# Substitutions in a minibinder against a probable actinomycete transferase

The target was a probable transferase from Actinomycetes, or possibly one domain of it. Its site combined largely hydrophobic strands with an N-terminal segment and neighbouring loops and helices.

Target sequence: MRFHLGDAESVPLPDDTFDALVCECAFCTFPDKNAAAQQFARILRPGGLAGITDVTVGDGGLPAELTPLAAWVACIADARTVTDYTDILEGAGLRTRHIESHDESLLDMIDRIDARITALHVAAPEILADNGIRHDSVRDFTALARAAVQTGRIGYTLMIAEKP

Starting binder, 84 residues: GFKNIFIQFLDKNGKPVFLVIGGDDDFDDDFDDDDFSDDEKELEEEVFELAKEFLKLIEGKDDTEQFRILIEMNRIIRQMFQLQ

Predicted starting complex, target first:
Amino acid sequence: MRFHLGDAESVPLPDDTFDALVCECAFCTFPDKNAAAQQFARILRPGGLAGITDVTVGDGGLPAELTPLAAWVACIADARTVTDYTDILEGAGLRTRHIESHDESLLDMIDRIDARITALHVAAPEILADNGIRHDSVRDFTALARAAVQTGRIGYTLMIAEKP
Amino acid sequence: GFKNIFIQFLDKNGKPVFLVIGGDDDFDDDFDDDDFSDDEKELEEEVFELAKEFLKLIEGKDDTEQFRILIEMNRIIRQMFQLQ
Repeated sequence: MRFHLGDAESVPLPDDTFDALVCECAFCTFPDKNAAAQQFARILRPGGLAGITDVTVGDGGLPAELTPLAAWVACIADARTVTDYTDILEGAGLRTRHIESHDESLLDMIDRIDARITALHVAAPEILADNGIRHDSVRDFTALARAAVQTGRIGYTLMIAEKP
Repeated sequence: GFKNIFIQFLDKNGKPVFLVIGGDDDFDDDFDDDDFSDDEKELEEEVFELAKEFLKLIEGKDDTEQFRILIEMNRIIRQMFQLQ
């Protein structure tokens, strides 16, 4: 077991090898998601399963006021609808088996942002000032983000697909 | 349960990293890992022990529950990367 440098566009691993593939909060960041899905399909054995978990948006796209969340949650930058993601996976030959909400995980990520900024505000406010970060502005932003999760405008979704 | 598992995530700097879990050591011989820091390489032993425990937890579970458990393992691994 070892860490390896690489993204899904060029995976130096053999065909038909893995029982399962987990891609968490990473797929949204790949420039060529179709190429990545093709590599996922290639390295899975027949009957193997891919589990993709990423930030998802409703049909209106990412609310513009939430664009700054990308500085704190990398997988929000190019967030797509669930249908967009499943279409990409199905285009690679991976059949959708299951979709479920993990919105609580996104709320936990937002809470961790608040906790870190609050701790810095108390213990080392010069670090925030040096980076142009205002504590009250982050609190206002994270409140908007939580409301967007609660109203379904953004979410965090596990999508499981099978290689036939 | 799942035995050969590929895990793709991002490190603290947004750099794509993947982890291979499973029984064929031949995969490890073929990879170039020169770009990992000494701290990240020292994390491998801690990640190995974590993965052994999580592989026990997925035994006997259905496929969806195995993914929920592996997602929790991955969250812990990502946090370990952020604390170094």

All structures and outcomes were computed, not measured by experiment. Each variant was built from, and compared with, the incumbent, the best design so far. Below, substituted positions belong to the binder, and the residues they contacted belong to the target.

## 1. Positions 6, 8 and 82

The first variant had leucine in place of Phe6, arginine in place of Gln8 and asparagine in place of Gln82, which lacked steady contact. Phe6 had filled a hydrophobic patch, while Gln8 hydrogen-bonded to the backbone at Gly6, Ala8, Val22 and Glu24.

This was a weaker predicted hit than the incumbent. Leucine no longer reached Val11 or Ile43, and arginine kept only the Val22 bond. A charge beside the nonpolar Cys23 and Phe30 may have been costly.

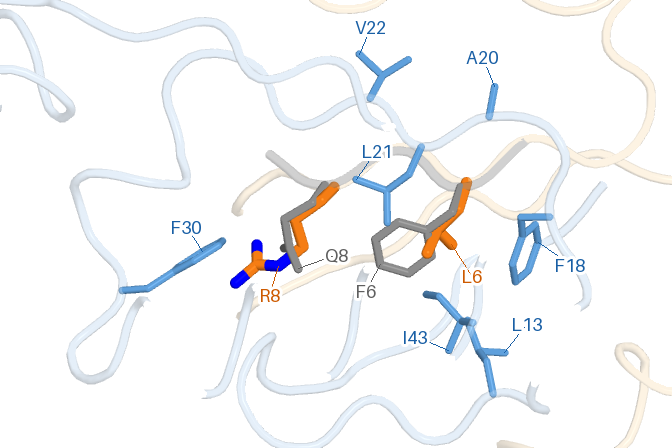
Leucine in place of Phe6 and arginine in place of Gln8 near target Leu21, Val22 and Phe30, with old side chains gray, new ones orange and target residues blue. These views use one predicted model apiece and draw its polar contacts as dashes; the text goes by what most predictions agree on, which may be fewer bonds.

## 2. Positions 31, 33 and 81

Valine stood in place of Phe31, histidine in place of Asp33 and leucine in place of Phe81. The originals had, respectively, touched His4, Pro12 and Leu13, formed a salt bridge with Arg2, and touched Phe3.

The binder was predicted to bind about as tightly. Leucine still met Phe3, but both loop positions disengaged, suggesting that their contacts were dispensable.

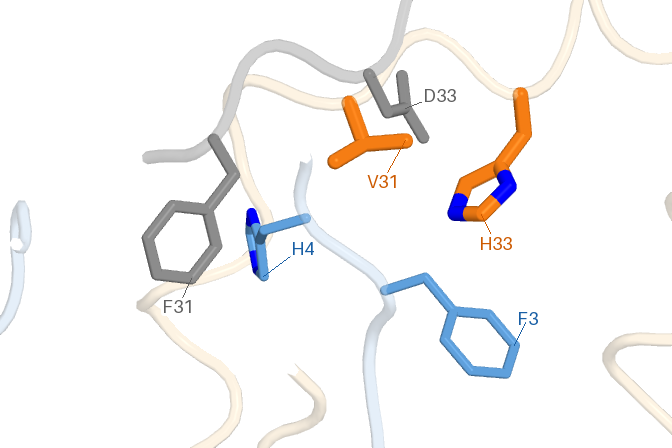
Valine in place of Phe31 and histidine in place of Asp33, with target Phe3 and His4 and the old binder overlaid.

## 3. Positions 44 and 64

This variant carried glutamine in place of Glu44, which had contacted Arg2 and Phe3, and histidine in place of Thr64, which had met His98 and Ile160.

Put simply, the modelled binder stuck much as before. Only the Phe3 and His98 contacts survived, so the charge at position 44 seemed unnecessary.

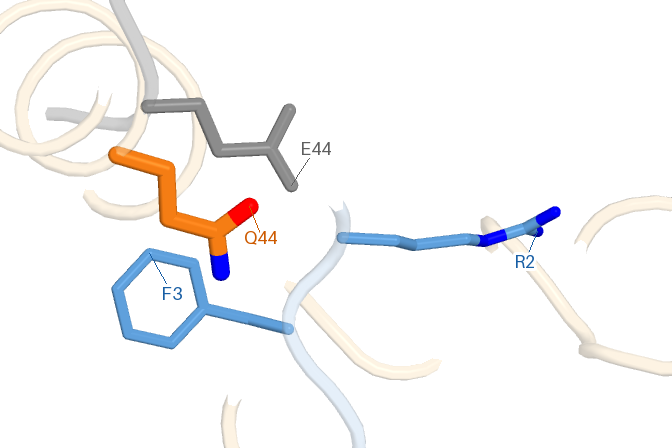
Glutamine in place of Glu44 near target Arg2 and Phe3.

## 4. Positions 3, 16 and 18

The substitutions were histidine in place of Lys3, histidine in place of Pro16 and methionine in place of Phe18. Lys3 had bonded to Asp19 through its backbone, Pro16 had met Gly6 and Asp7, and Phe18 had covered His4, Gly6, Pro12 and Leu13.

The predicted hit was weaker. The Asp19 bond survived and position 16 gained a hydrogen bond to Thr29, but methionine exchanged Pro12 and Leu13 for Val11. A flexible chain may have covered this surface less well than a ring.

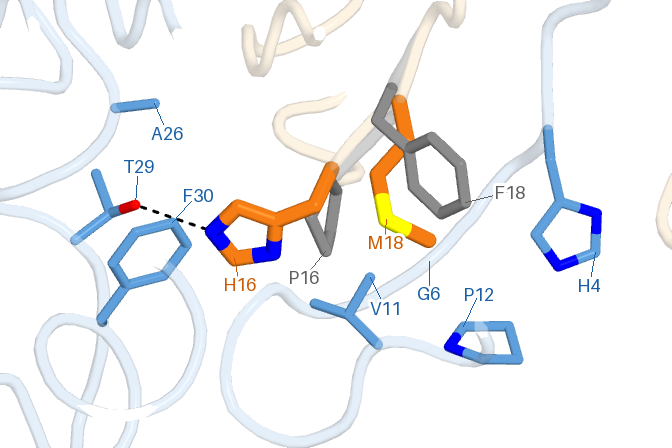
Methionine in place of Phe18 and histidine in place of Pro16, with target His4, Val11, Thr29 and Phe30.

## 5. Positions 5, 18 and 64

Here leucine was in place of Ile5, which had rested on Ala20, histidine in place of Phe18, and lysine in place of Thr64. The latter two had reached Pro12 and Ile160, respectively.

The binder was predicted to bind far less tightly. Ala20 remained covered, but the Pro12, Leu13 and Ile160 contacts disappeared. A polar ring probably suited position 18 poorly, although the other substitutions could have contributed.

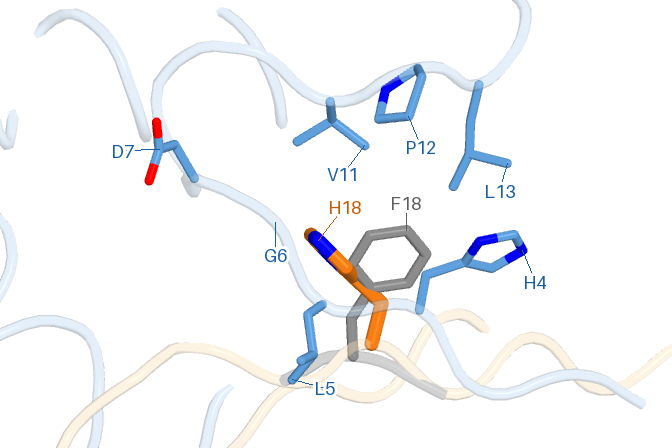
Histidine in place of Phe18 near target His4, Gly6, Val11 and Pro12.

## 6. Positions 5, 21 and 68

This variant had lysine in place of Ile5, valine in place of Ile21 and glycine in place of Arg68. The originals had contacted Ala20, Met1 and, through a salt bridge, Glu100, respectively.

The modelled binder stuck far less tightly. All those contacts vanished, and valine instead paired with the backbone of Asp19 and Ala20, suggesting rearranged strands. Glycine may also have weakened the binder's second helix.

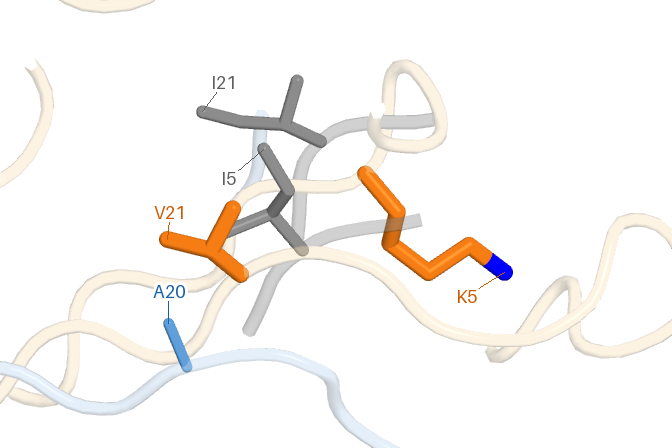
Valine in place of Ile21 and lysine in place of Ile5, with target Ala20 and the old binder overlaid.

## 7. Positions 2, 18 and 71

Glutamine stood in place of Phe2, arginine in place of Phe18 and phenylalanine in place of Ile71. Phe2 had lain against Asp19, Ala20 and Leu49, Phe18 against Pro12 and Leu13, and Ile71 against Leu158.

This was a weaker predicted hit. Glutamine only grazed Asp19, and the new ring met Glu24, Thr53 and Tyr156. Arginine bonded to the backbone of Leu5, Asp7 and Ser10, which apparently did not repay the lost nonpolar packing.

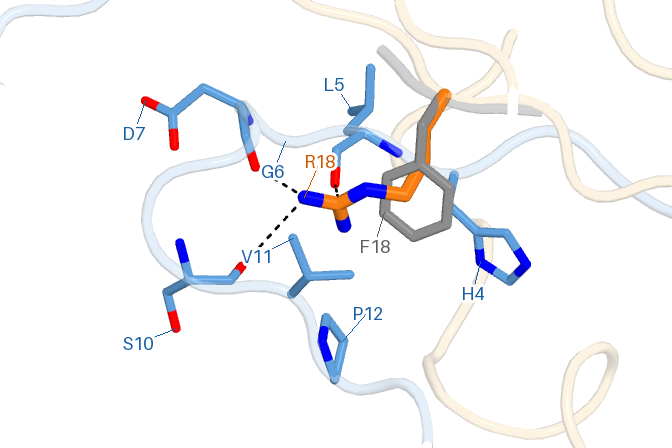
Arginine in place of Phe18 near target Leu5, Asp7 and Ser10.

## 8. Positions 57 and 77

The substitutions were serine in place of Leu57, which had no steady target contact, and phenylalanine in place of Ile77, which had touched Phe3.

The binder was expected to bind less tightly. Despite its size, the ring lost Phe3. Serine may also have loosened the binder's own helical packing.

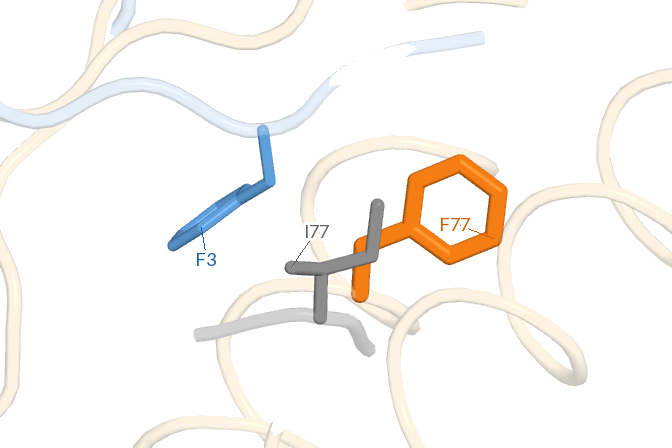
Phenylalanine in place of Ile77, with target Phe3.

## 9. Positions 27, 81 and 82

This variant carried asparagine in place of Phe27, tyrosine in place of Phe81 and alanine in place of Gln82. Phe27 had touched Leu13, Pro14 and Thr17, Phe81 had touched Phe3, and Gln82 had no lasting partner.

In the prediction, the binder stuck about as well as before. Tyrosine retained Phe3 while asparagine disengaged, so this loop ring also seemed expendable.

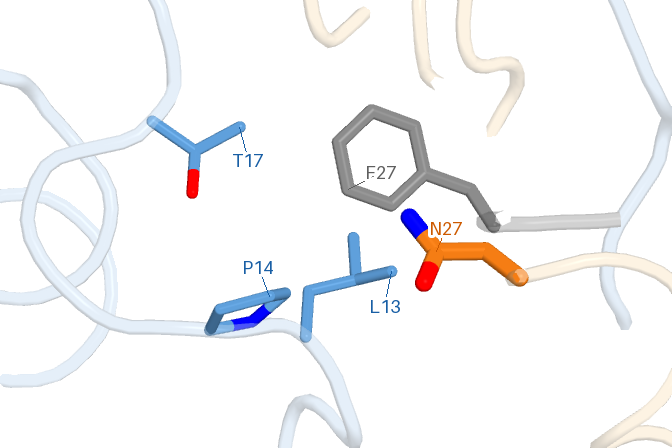
Asparagine in place of Phe27, with target Leu13, Pro14 and Thr17.

## 10. Positions 7, 36 and 70

Here phenylalanine was in place of Ile7, methionine in place of Phe36 and threonine in place of Leu70. Ile7 and Leu70 had both met Val22, while Phe36 covered Phe3, His4 and Leu5.

The predicted hit was weaker. Both Val22 contacts persisted, but methionine left the target. That loss, or a smaller, more polar neighbour for Val22, could explain the decline.

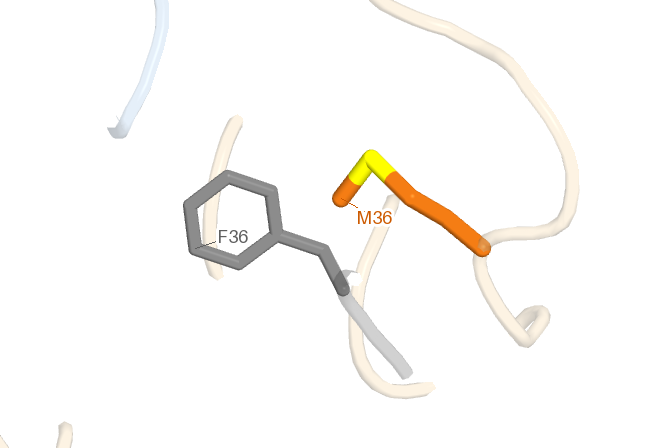
Methionine in place of Phe36, with the old binder overlaid and no target residue close enough to draw.

## 11. Positions 2, 48 and 70

The variant had histidine in place of Phe2, tyrosine in place of Phe48 and alanine in place of Leu70. Their contacts had included Leu49, Met1 and Val22, respectively.

The binder was predicted to bind far less tightly. Tyrosine kept Met1, but histidine only brushed Asp19 and alanine scarcely reached Val22. Positions 2 and 70 again seemed to need hydrophobic bulk.

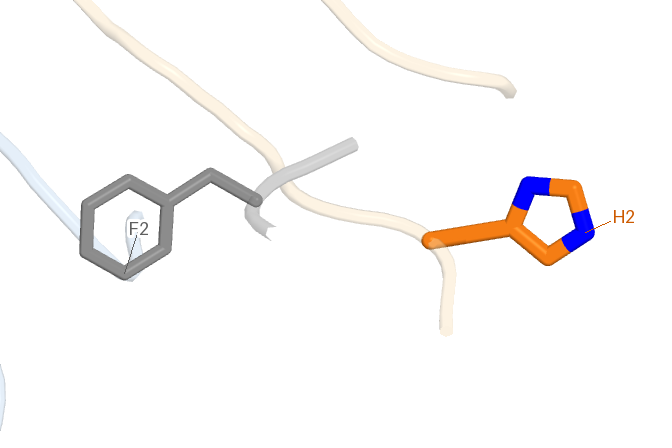
Histidine in place of Phe2, with the old binder overlaid and no target residue within drawing range.

## 12. Positions 6 and 44

Leucine stood in place of Phe6, which had reached Val11 and Ile43, and methionine in place of Glu44, the neighbour of Arg2 and Phe3.

Put simply, the modelled binder stuck more tightly, and it became the incumbent. Leucine kept Leu13, Leu21 and the target's Phe18, while methionine offered Phe3 a nonpolar partner, a plausible source of the gain. Leucine's presence here suggested that it had not been the main liability in variant 1.

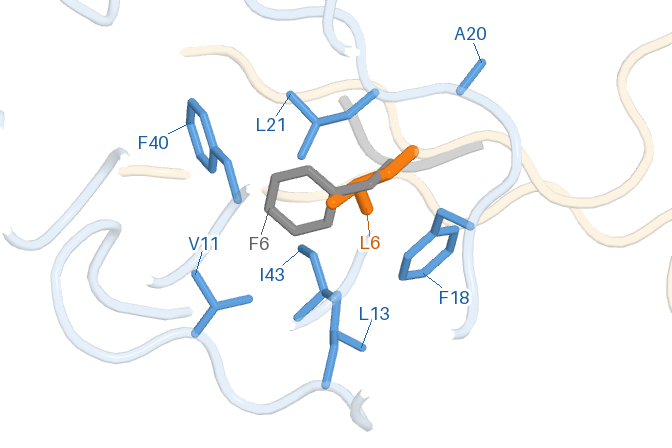
Leucine in place of Phe6 near target Leu13, Phe18 and Leu21.

## 13. Positions 8, 48 and 71

The substitutions were isoleucine in place of Gln8, lysine in place of Phe48 and threonine in place of Ile71. In the incumbent, these positions had touched, respectively, Val22 and Phe30, Met1 and Phe3, and Val22 and Leu158.

This was a stronger predicted hit, and all three were carried forward. Isoleucine kept the backbone pairing with Val22 and nestled against Leu21, Cys23 and Phe40, probably suiting this hydrophobic recess better than glutamine or arginine. Lysine preserved the old contacts, and threonine met the polar Glu24 and Thr53.

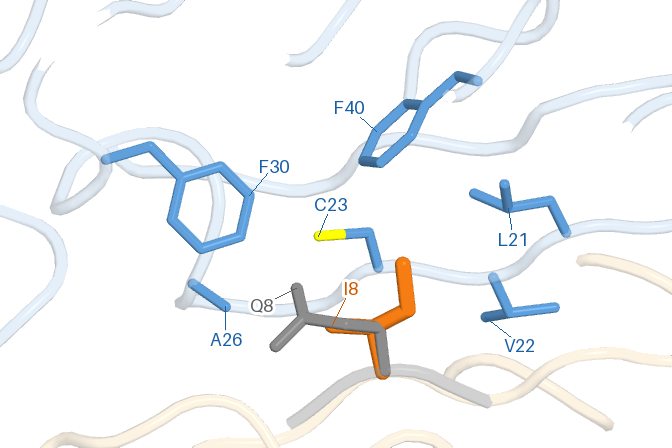
Isoleucine in place of Gln8 near target Leu21, Cys23 and Phe40.

## 14. Positions 6, 64 and 83

This variant had phenylalanine in place of Leu6, isoleucine in place of Thr64 and alanine in place of Leu83. Leu6 had occupied the patch around Leu21, Thr64 had touched His98, and Leu83 had no steady partner.

Predicted binding was about as tight, so the incumbent stayed. Contacts with Val11, Ile43 and Ile160 returned without evident benefit, suggesting that either hydrophobic residue served at position 6.

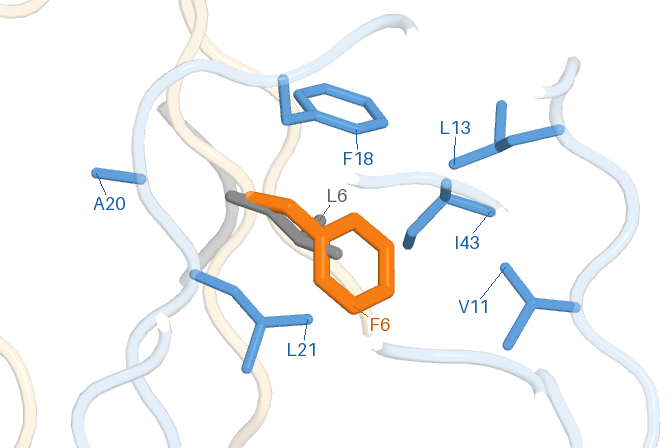
Phenylalanine in place of Leu6 near target Val11, Leu21 and Ile43.

## 15. Positions 17 and 67

Here leucine was in place of Val17, which had touched Phe3, and arginine in place of Phe67, which had covered Ala20, Val22, Leu49, Ala50, Gly51 and Ile160.

The modelled binder stuck far less tightly. Its pose shifted, leucine made only glancing contacts, and arginine lay against Arg97 and Ile160. The hydrophobic sheet surface probably could not accommodate a charge.

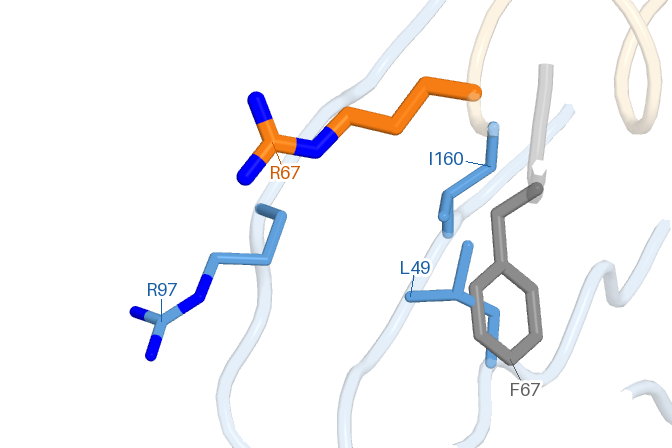
Arginine in place of Phe67, with target Leu49, Arg97 and Ile160 and the old binder overlaid.

## 16. Positions 19, 30 and 71

The variant carried glutamate in place of Leu19, tryptophan in place of Asp30 and isoleucine in place of Thr71. Leu19 had touched Phe3, Asp30 had no steady contact, and Thr71 had met Glu24 and Thr53.

The predicted hit was weaker, although tryptophan gained Pro12, Leu13 and Pro14 and isoleucine added Leu158. Placing glutamate against the nonpolar Met1 and Phe3 may have outweighed these additions.

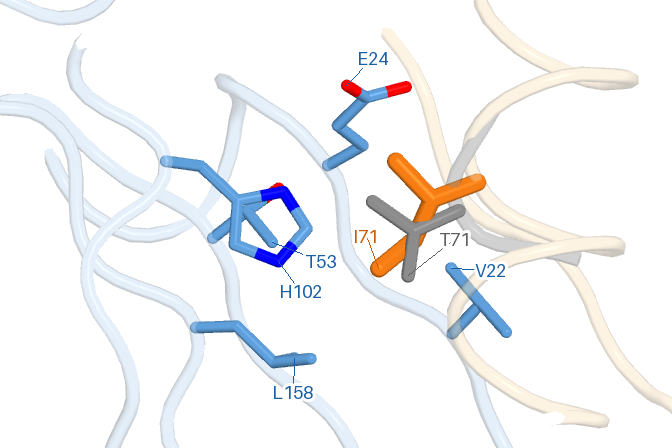
Isoleucine in place of Thr71 near target Glu24, Thr53 and Leu158.

## 17. Positions 16, 29 and 67

Threonine stood in place of Pro16, valine in place of Asp29 and methionine in place of Phe67. Pro16 had paired with the Gly6 backbone, Asp29 had no lasting partner, and Phe67 had covered the sheet around Val22.

The binder was predicted to bind more tightly and became the incumbent. Threonine added Phe30, valine reached Met1 and Phe3, and methionine retained Val22, Leu49, Ala50 and Ile160. The added nonpolar packing may have helped, though no substitution was tested alone.

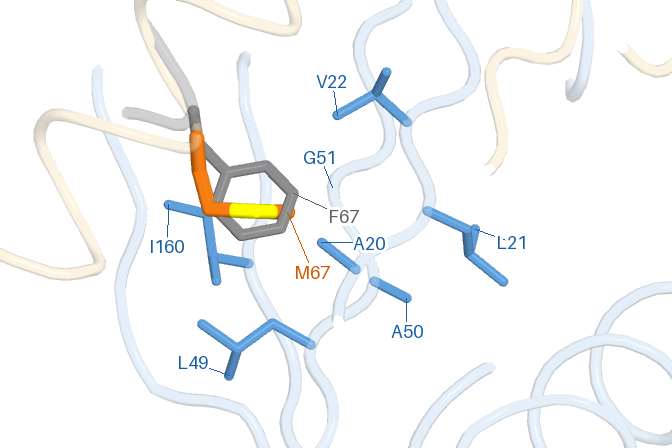
Methionine in place of Phe67 near target Val22, Leu49, Ala50 and Ile160.

## The resulting design

Variant 17 was the best overall, with a confidently modelled interface and far stronger predicted binding than the start. It combined binder Leu6, Ile8, Thr16, Val29, Met44, Lys48, Met67 and Thr71.

Final sequence: GFKNILIIFLDKNGKTVFLVIGGDDDFDVDFDDDDFSDDEKELMEEVKELAKEFLKLIEGKDDTEQMRILTEMNRIIRQMFQLQ

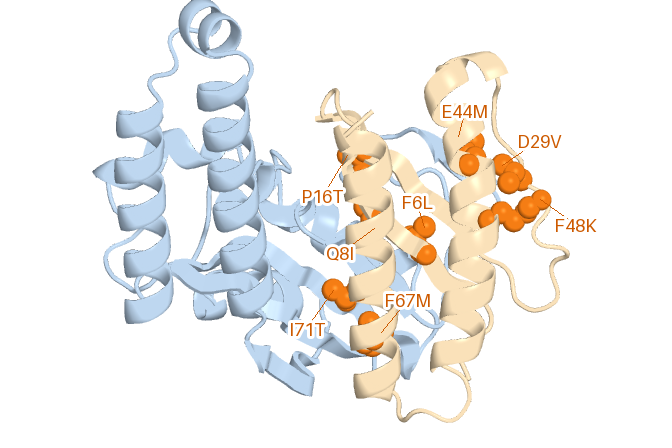
The final complex, with the target pale blue, the binder pale orange and substituted side chains as orange spheres.

## What the target wanted

The predictions favored two binder strands paired with the target backbone, one along Asp19 to Val22 and the other along Arg2 to Gly6. On these strands, they favored leucine or phenylalanine at position 6, isoleucine at 8 and phenylalanine at 18. They also favored phenylalanine at binder position 2, methionine or phenylalanine at 67 and leucine at 70, covering the sheet around target Ala20, Val22 and Leu49.

Nonpolar side chains at binder positions 19, 29, 36 and 44 suited target Phe3, while threonine at 71 suited the polar edge at Glu24. Binder positions 27, 31, 33 and 81 tolerated change.

The predictions argued against charges at binder positions 8, 18, 19 and 67, polar residues at 2, small ones at 70 and replacement of Ile5. Because substitutions always came in groups, each of these preferences remained an inference.